Biochemist: The target is a DUF302 domain-containing protein. Its sequence is: MYVHKKETNLSFEKAVDKVKEELKKEGFGVLSEIRVDKLFKEKLGLDMEEYVILGVCNPKFSSQLIGIDYDSGAFLPCNILVYIKGGKTYVSAMLPTKAMEVAENEKLLKVAEQVEEIVKRVVDRV

The starting design is a 72-residue minibinder: SLKEEAERLARRILRAAKEAEPDDYPMYLTMAVRLMVQMEEAEESGEMSSEDAEELLEFMKGIFKEFMRLMS

Backbone model:
């Protein structure tokens, strides 16, 4: 399993706002925001329930990872998802330790563990 | 070609999703969405022709319909 996922009782919009609020408390910012539902409608004519991909980053951790291995940039930024499925709101985050297992680099995994604990807290507080 | 490479990658992403646990489907969808966005940027920069971009868009529509069925 590559994700940490939680159902929230917040609406889609409030869940997105809450994710951003909790990220800010942890020193993380949102670098990108992709409304997949709007993209699908506008480019492909496909209808789906609200769905957003948030690319999130803390420069402290990203600089540590790149300092250990330049190719670690392939795992950045972290993605947090907020979406509606079956009328319910979900928040899901990719686990950095799972993404970085293939690197077989203990220094990268230690930084990934720290990032992962933070991202799990953010998801759990939504 | 860039279009053909993108098509091959999108098929690999979908195949991997079909073999994965349902909780992991959003991760694979994210990969496919980011790929499509990158190819739109390649068209805007001139790295991909408008004709190739239109063909790729129709291909990706099929990929995303499969994802939507898988995730339903």
């Amino acid at each position: 399993m590559y994700v940490h996922k939680k159902e929230t009782n917040l609406s889609f919009e409030k869940a997105v706002d809450k994710v951003k609020e909790e990220l800010k408390k942890e020193g993380f910012g949102v670098l990108s925001e992709i409304r997949v539902d709007k993209l699908f409608k506008e480019k492909l004519g496909l209808d789906m329930e609200e769905y957003v991909i948030l690319g999130v980053c803390n420069p402290k951790f990203s600089s540590q990872l790149i300092g250990i291995d330049y190719d670690s940039g392939a795992f950045l930024p972290c993605n947090i998802l907020v979406y509606i499925k079956g009328g319910k709101t979900y928040v899901s985050a990719m686990l950095p330790t799972k993404a970085m297992e293939v690197a077989e680099n203990e220094k990268l995994l230690k930084v990934a563990e720290q990032v992962e604990e933070i991202v799990k807290r953010v998801v759990d507080r939504v | 070609s860039l279009k053909e490479e993108a098509e091959r990658l999108a098929r690999r992403i979908l195949r991997a999703a079909k073999e994965a646990e349902p909780d992991d489907y959003p991760m694979y969808l994210t990969m496919a969405v980011r790929l499509m966005v990158q190819m739109e940027e390649a068209e805007e920069s001139g790295e991909m022709s408008s004709e190739d971009a239109e063909e790729l868009l129709e291909f990706m529509k099929g990929i995303f319909k499969e994802f939507m069925r898988l995730m339903s």

What is the site like?

Structural biologist: It combines strands carrying Tyr51, Ile53, Tyr83 and Met94, the target's N-terminus, and a hydrophobic helix and loop carrying Phe40, Leu44 and Leu46. The binder meets it with helices 2 and 3. All structures and outcomes here are computed predictions, untested by experiment.

Biochemist: Taking each variant against the best design so far, what does M68R do?

Structural biologist: Predicted affinity falls sharply. Met68, on helix 3, nestles among target Phe40, Leu46 and Met48. Arginine keeps Leu46 and hydrogen-bonds to the target's Asp47 backbone, but loses the other two, suggesting that charge suits this greasy patch poorly.

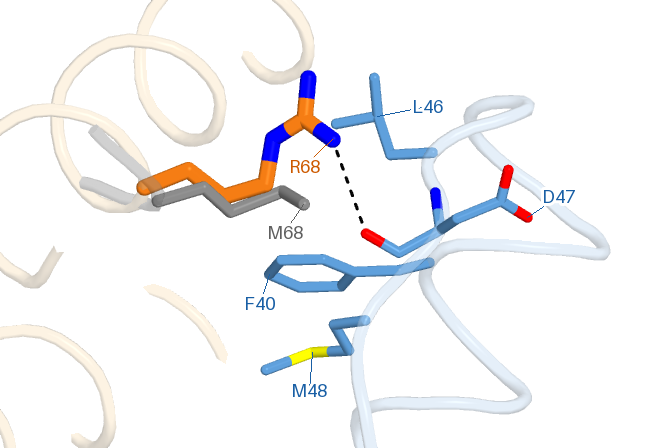
M68R beside target Phe40, Leu46, Asp47 and Met48, with the old side chain gray, the new one orange and target residues blue. Here and below, any dashes link polar atoms that lie close in one sampled model; only those that persist from model to model count as bonds in the text.

Biochemist: And F64Y, a turn away?

Structural biologist: It is expected to hurt. Either ring touches target Phe40 and Leu44, but binder Met36 loses Leu44. The added hydroxyl may be awkward in these nonpolar surroundings.

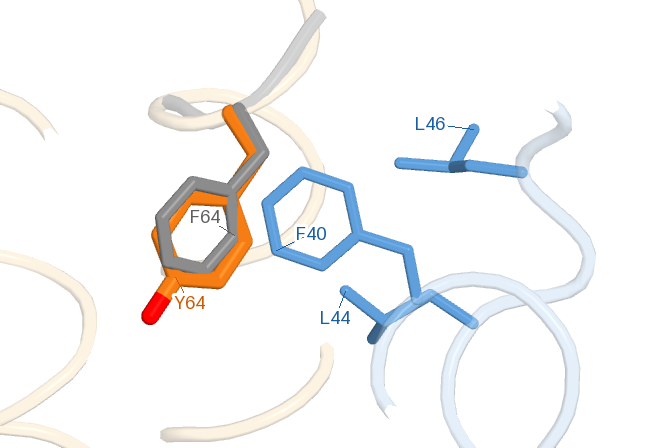
F64Y with target Phe40, Leu44 and Leu46.

Biochemist: What about K61E+S72A?

Structural biologist: Predicted binding is reduced. Binder Lys61 lies along target Leu44 and Leu46 and hydrogen-bonds to the Leu44 backbone. Glutamate cannot donate that bond and touches only Leu44. The binder's terminal residue merely grazes target Lys85 either way, so K61E is the likelier cause, though it is not isolated.

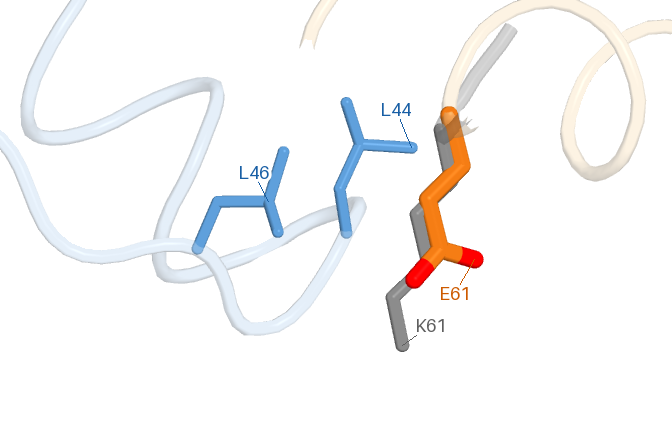
K61E with target Leu44 and Leu46.

Biochemist: How does D24W fare, on helix 2?

Structural biologist: It is predicted to be very harmful. Asp24 touches target Met1 and hydrogen-bonds to the Tyr2 backbone. Tryptophan keeps contact with Tyr2 and reaches target Met94, but leaves Met1. Its bulk seems to displace neighbours, as binder Asp23 loses its salt bridge to target Lys5.

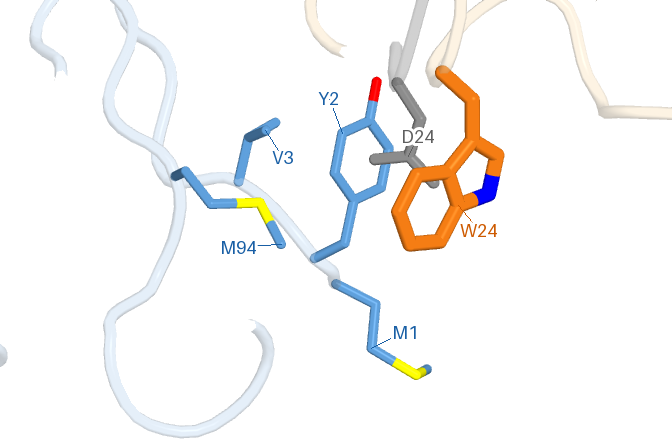
D24W with target Met1, Tyr2 and Met94.

Biochemist: And K65G?

Structural biologist: Predicted affinity falls. Binder Lys65 rests against target Leu46, which glycine hardly reaches, and binder Lys61 loses that contact too. Glycine may also loosen helix 3.

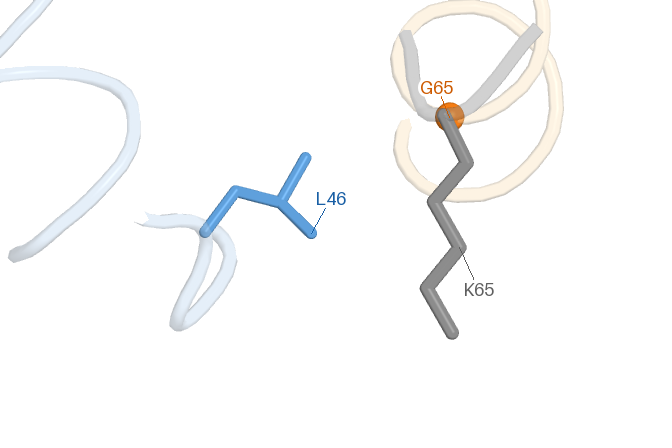
K65G with target Leu46.

Biochemist: What happens with F29L's reverse paired with another edit, L29F+M68L?

Structural biologist: Predicted binding is improved, and both edits carry forward. On helix 2, Leu29 touched only target Tyr51, whereas phenylalanine adds Val36, Phe40 and Met48. Binder Leu68 keeps target Phe40 and Met48 but gives up Leu46. The ring plausibly fills spare hydrophobic space, though the credit belongs to the pair.

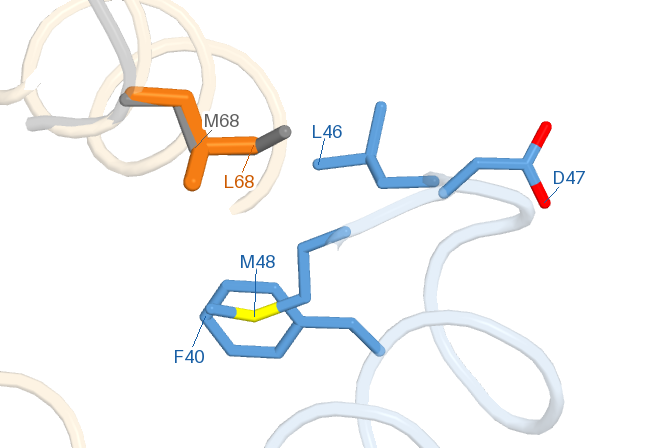
M68L with target Phe40, Leu46 and Met48.

Biochemist: And M27I+V37L+L68S?

Structural biologist: That variant is much less likely to bind, by the model. Binder Ile27 trades target Tyr2 for Val3, and Leu37 settles against target Ile34 and Leu39. Small, polar Ser68 loses target Phe40 and Met48, which may outweigh any gain.

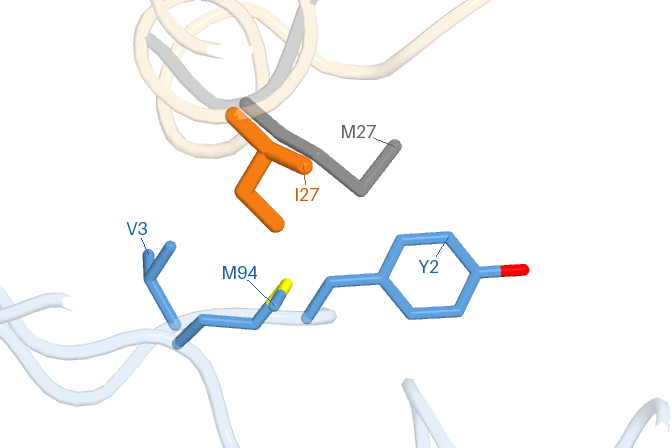
M27I with target Tyr2, Val3 and Met94.

Biochemist: What does K61I+F64N do?

Structural biologist: It is expected to hurt badly. Binder Ile61 loses the bond to the target's Leu44 backbone and the Leu46 contact. Asn64 still meets target Phe40 and Leu44, but an amide is probably a poor substitute for a ring there.

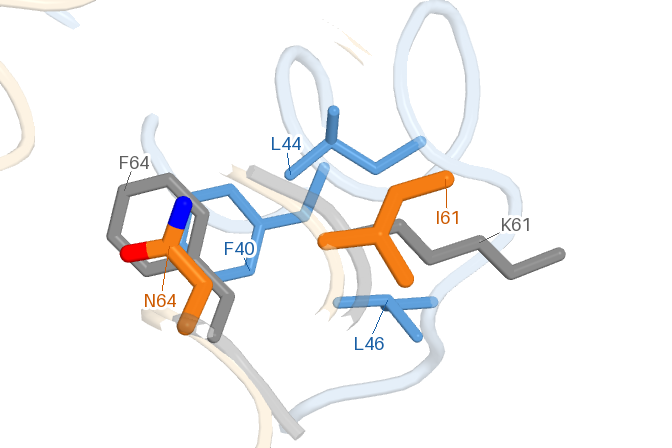
K61I+F64N with target Phe40, Leu44 and Leu46.

Biochemist: How about P26E?

Structural biologist: Predicted affinity rises, making this the best design so far. Pro26, on helix 2, only skimmed the target's strands. Glutamate extends along target Val3, Leu81 and Tyr83, forms a salt bridge with Lys5, and hydrogen-bonds to Tyr83 and Ser92. Both its reach and its charge appear to suit this spot.

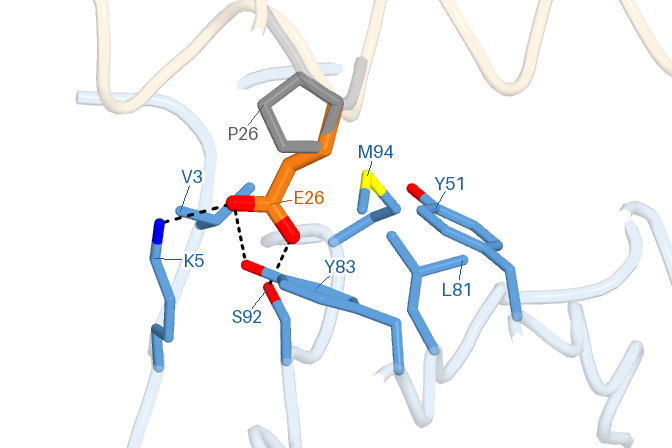
P26E with target Val3, Lys5, Leu81, Tyr83 and Ser92.

Biochemist: And V33N+R34Q+V37A?

Structural biologist: Predicted binding is greatly reduced, and the model cannot place the binder reliably. Val33 sat against target Val36, Phe40 and Ile53, Arg34 hydrogen-bonded to target Ser32 and Asn79, and binder Val37 was peripheral. Burying polar asparagine could be costly, but there are no dependable new contacts to judge from.

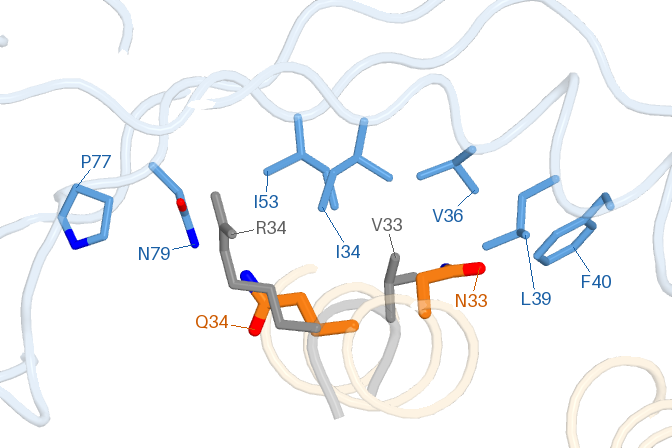
V33N+R34Q with target Val36, Phe40, Ile53 and Asn79.

Biochemist: What about M36A+K61A+F64M?

Structural biologist: Predicted affinity drops steeply. Binder Met36 covered target Leu39 and Leu44, which alanine no longer holds. Ala61 loses the backbone bond and target Leu46, while Met64 retains target Phe40 and Leu44. Together they probably leave the target's helix poorly covered.

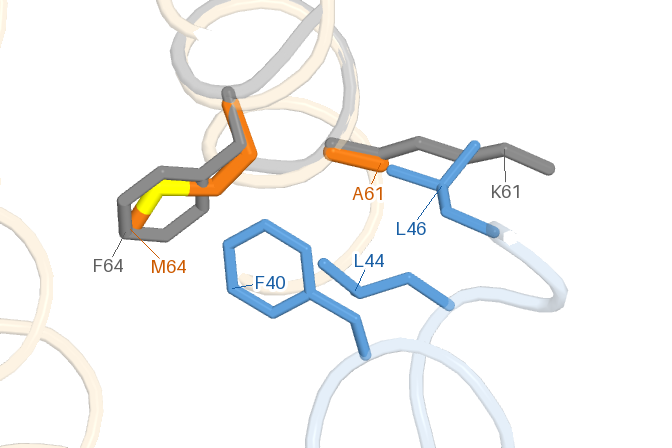
K61A+F64M with target Phe40, Leu44 and Leu46.

Biochemist: And D24Y+M36R+F64M?

Structural biologist: The combination is predicted to be very harmful, with no trustworthy placement. It replaces the aspartate bonded to target Tyr2, the methionine beside target Leu39 and Leu44, and the ring against target Phe40. Bulk and charge are both suspects.

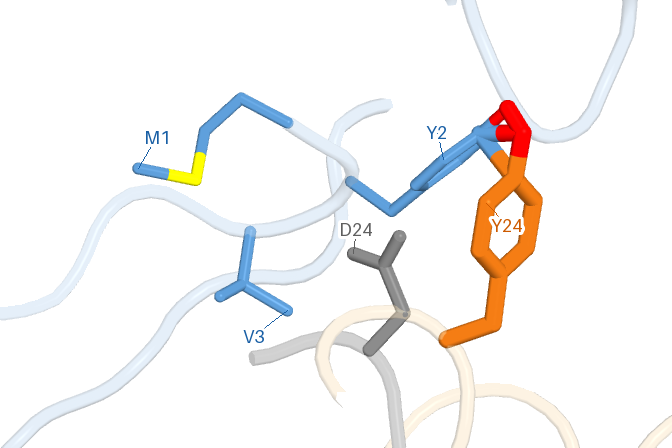
D24Y with target Met1, Tyr2 and Val3.

Biochemist: How does M27Q+V33F+E40F fare?

Structural biologist: By the model it is far less likely to bind, and its position is uncertain. Glutamine brings polarity where Met27 met target Tyr2 and Met94, and phenylalanine may overfill binder Val33's niche. Binder Glu40 only brushed the target. These effects cannot be separated.

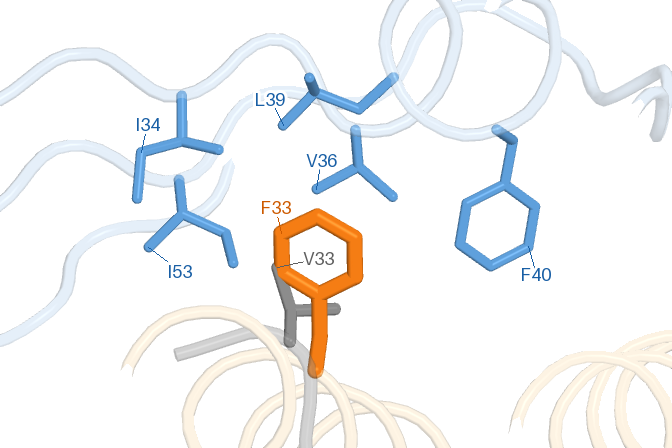
V33F with target Val36, Phe40 and Ile53.

Biochemist: What of F29L+R34E+M36L?

Structural biologist: It is expected to hurt considerably. Binder Leu29 retreats to target Tyr51 alone, Glu34 keeps target Asn79 but loses Ser32 and Ile34, and Leu36 scarcely reaches target Leu39. A new salt bridge from binder Glu40 to target Lys43 apparently cannot compensate.

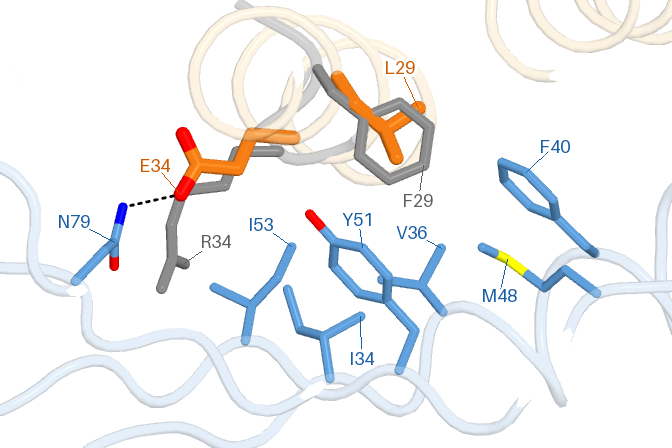
F29L+R34E with target Ile34, Phe40, Tyr51 and Asn79.

Biochemist: And D23E+Y28E+E40D?

Structural biologist: Predicted binding is much reduced. Binder Glu23 adds target Val3, Asp40 pairs with target Lys43, and binder Glu28 makes no lasting contact where tyrosine grazed target Tyr2. Binder Asp24 loses target Met1 and its bond to Tyr2, which may matter, but these mixed changes do not clearly explain the fall.

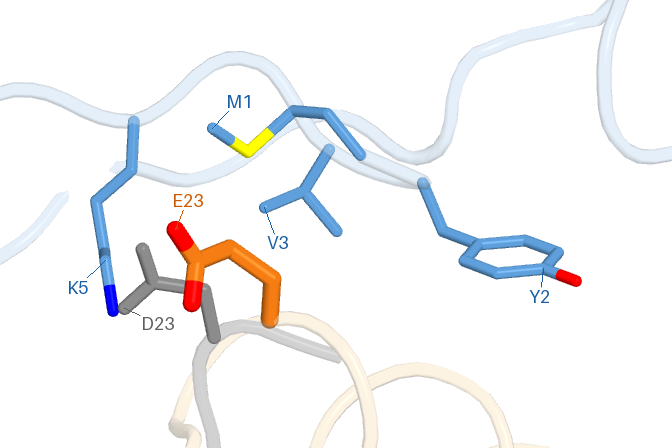
D23E with target Met1, Val3 and Lys5.

Biochemist: What does M27F+E40I+A53G do?

Structural biologist: It is expected to help, and all three edits are kept. Binder Phe27 meets target Tyr2 and Met94 as methionine did, Ile40 leans on target Lys43, and Gly53, on helix 3, stays off the interface. Binder Met36 also gains target Phe40, and Val37 gains target Ile34. Snugger hydrophobic packing is plausible, but no single edit can be credited.

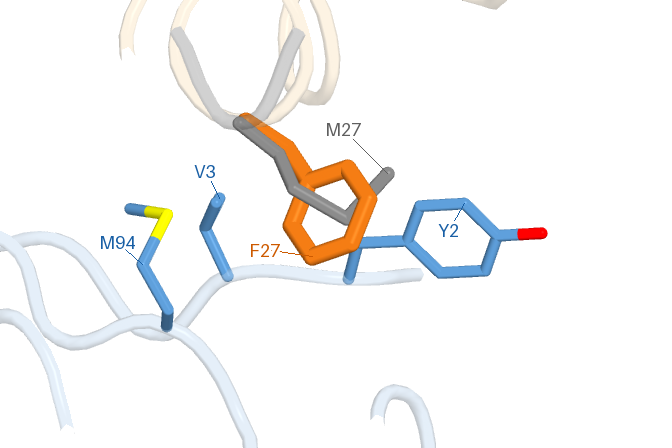
M27F with target Tyr2, Val3 and Met94.

Biochemist: And E26K+V33M+S72R?

Structural biologist: Predicted affinity falls a long way. Binder Lys26 loses the links to target Lys5 and Ser92 and the Tyr83 hydrogen bond, and sits near target Lys85, a like charge. Met33 adds target Ile34, while binder Arg72 stays marginal. Charge reversal is the likeliest explanation, though it is not isolated.

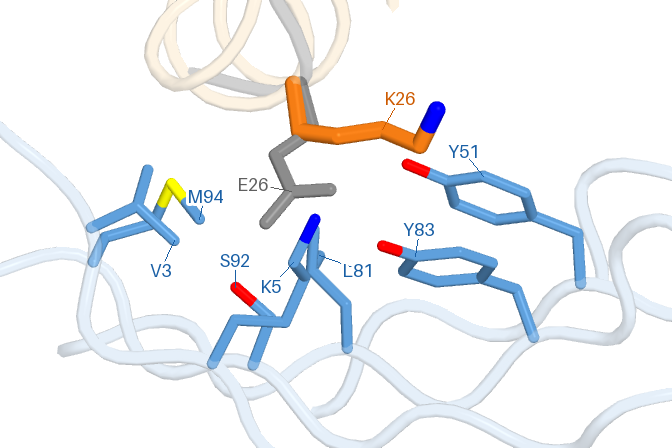
E26K with target Lys5, Tyr83 and Ser92.

Biochemist: Which design comes out best overall?

Structural biologist: The one with P26E+M27F+L29F+E40I+A53G+M68L. Its predicted binding is far better than the start's, and its interface is confidently modelled: SLKEEAERLARRILRAAKEAEPDDYEFYFTMAVRLMVQMIEAEESGEMSSEDGEELLEFMKGIFKEFLRLMS

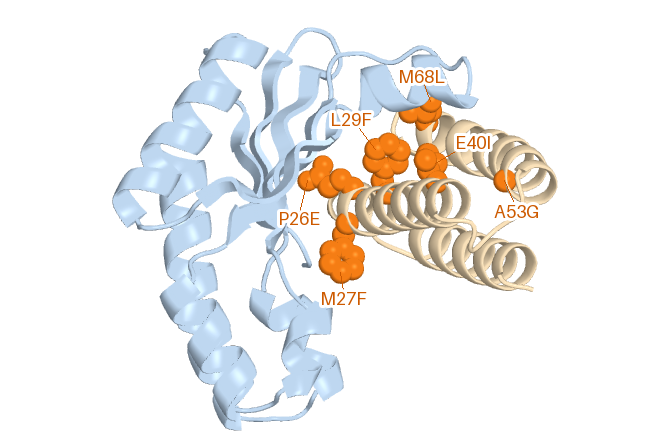
The final complex, with the target pale blue, the binder pale orange and side chains that differ from the start as orange spheres.

Biochemist: So what does this target want from a binder?

Structural biologist: The predictions favor a hydrophobic centre, with binder Phe29, compact Val33, Met36, Phe64 and Leu68 around target Phe40, plus nonpolar Phe27 against target Tyr2 and Met94. Polar anchors surround it. Best supported is binder Glu26, facing target Lys5, Tyr83 and Ser92. Binder Asp24 and Lys61 bond to the target's backbone, Arg34 bonds to target Ser32 and Asn79, and long Lys65 covers target Leu46.

On the binder, they disfavor tryptophan at 24, tyrosine at 64, glycine at 65 and arginine at 68. Combined edits also argue, less directly, against positive charge at 26, replacing Lys61, and making the central side chains smaller or polar. An extra salt bridge at the rim is not predicted to rescue a design that loses central packing or anchors.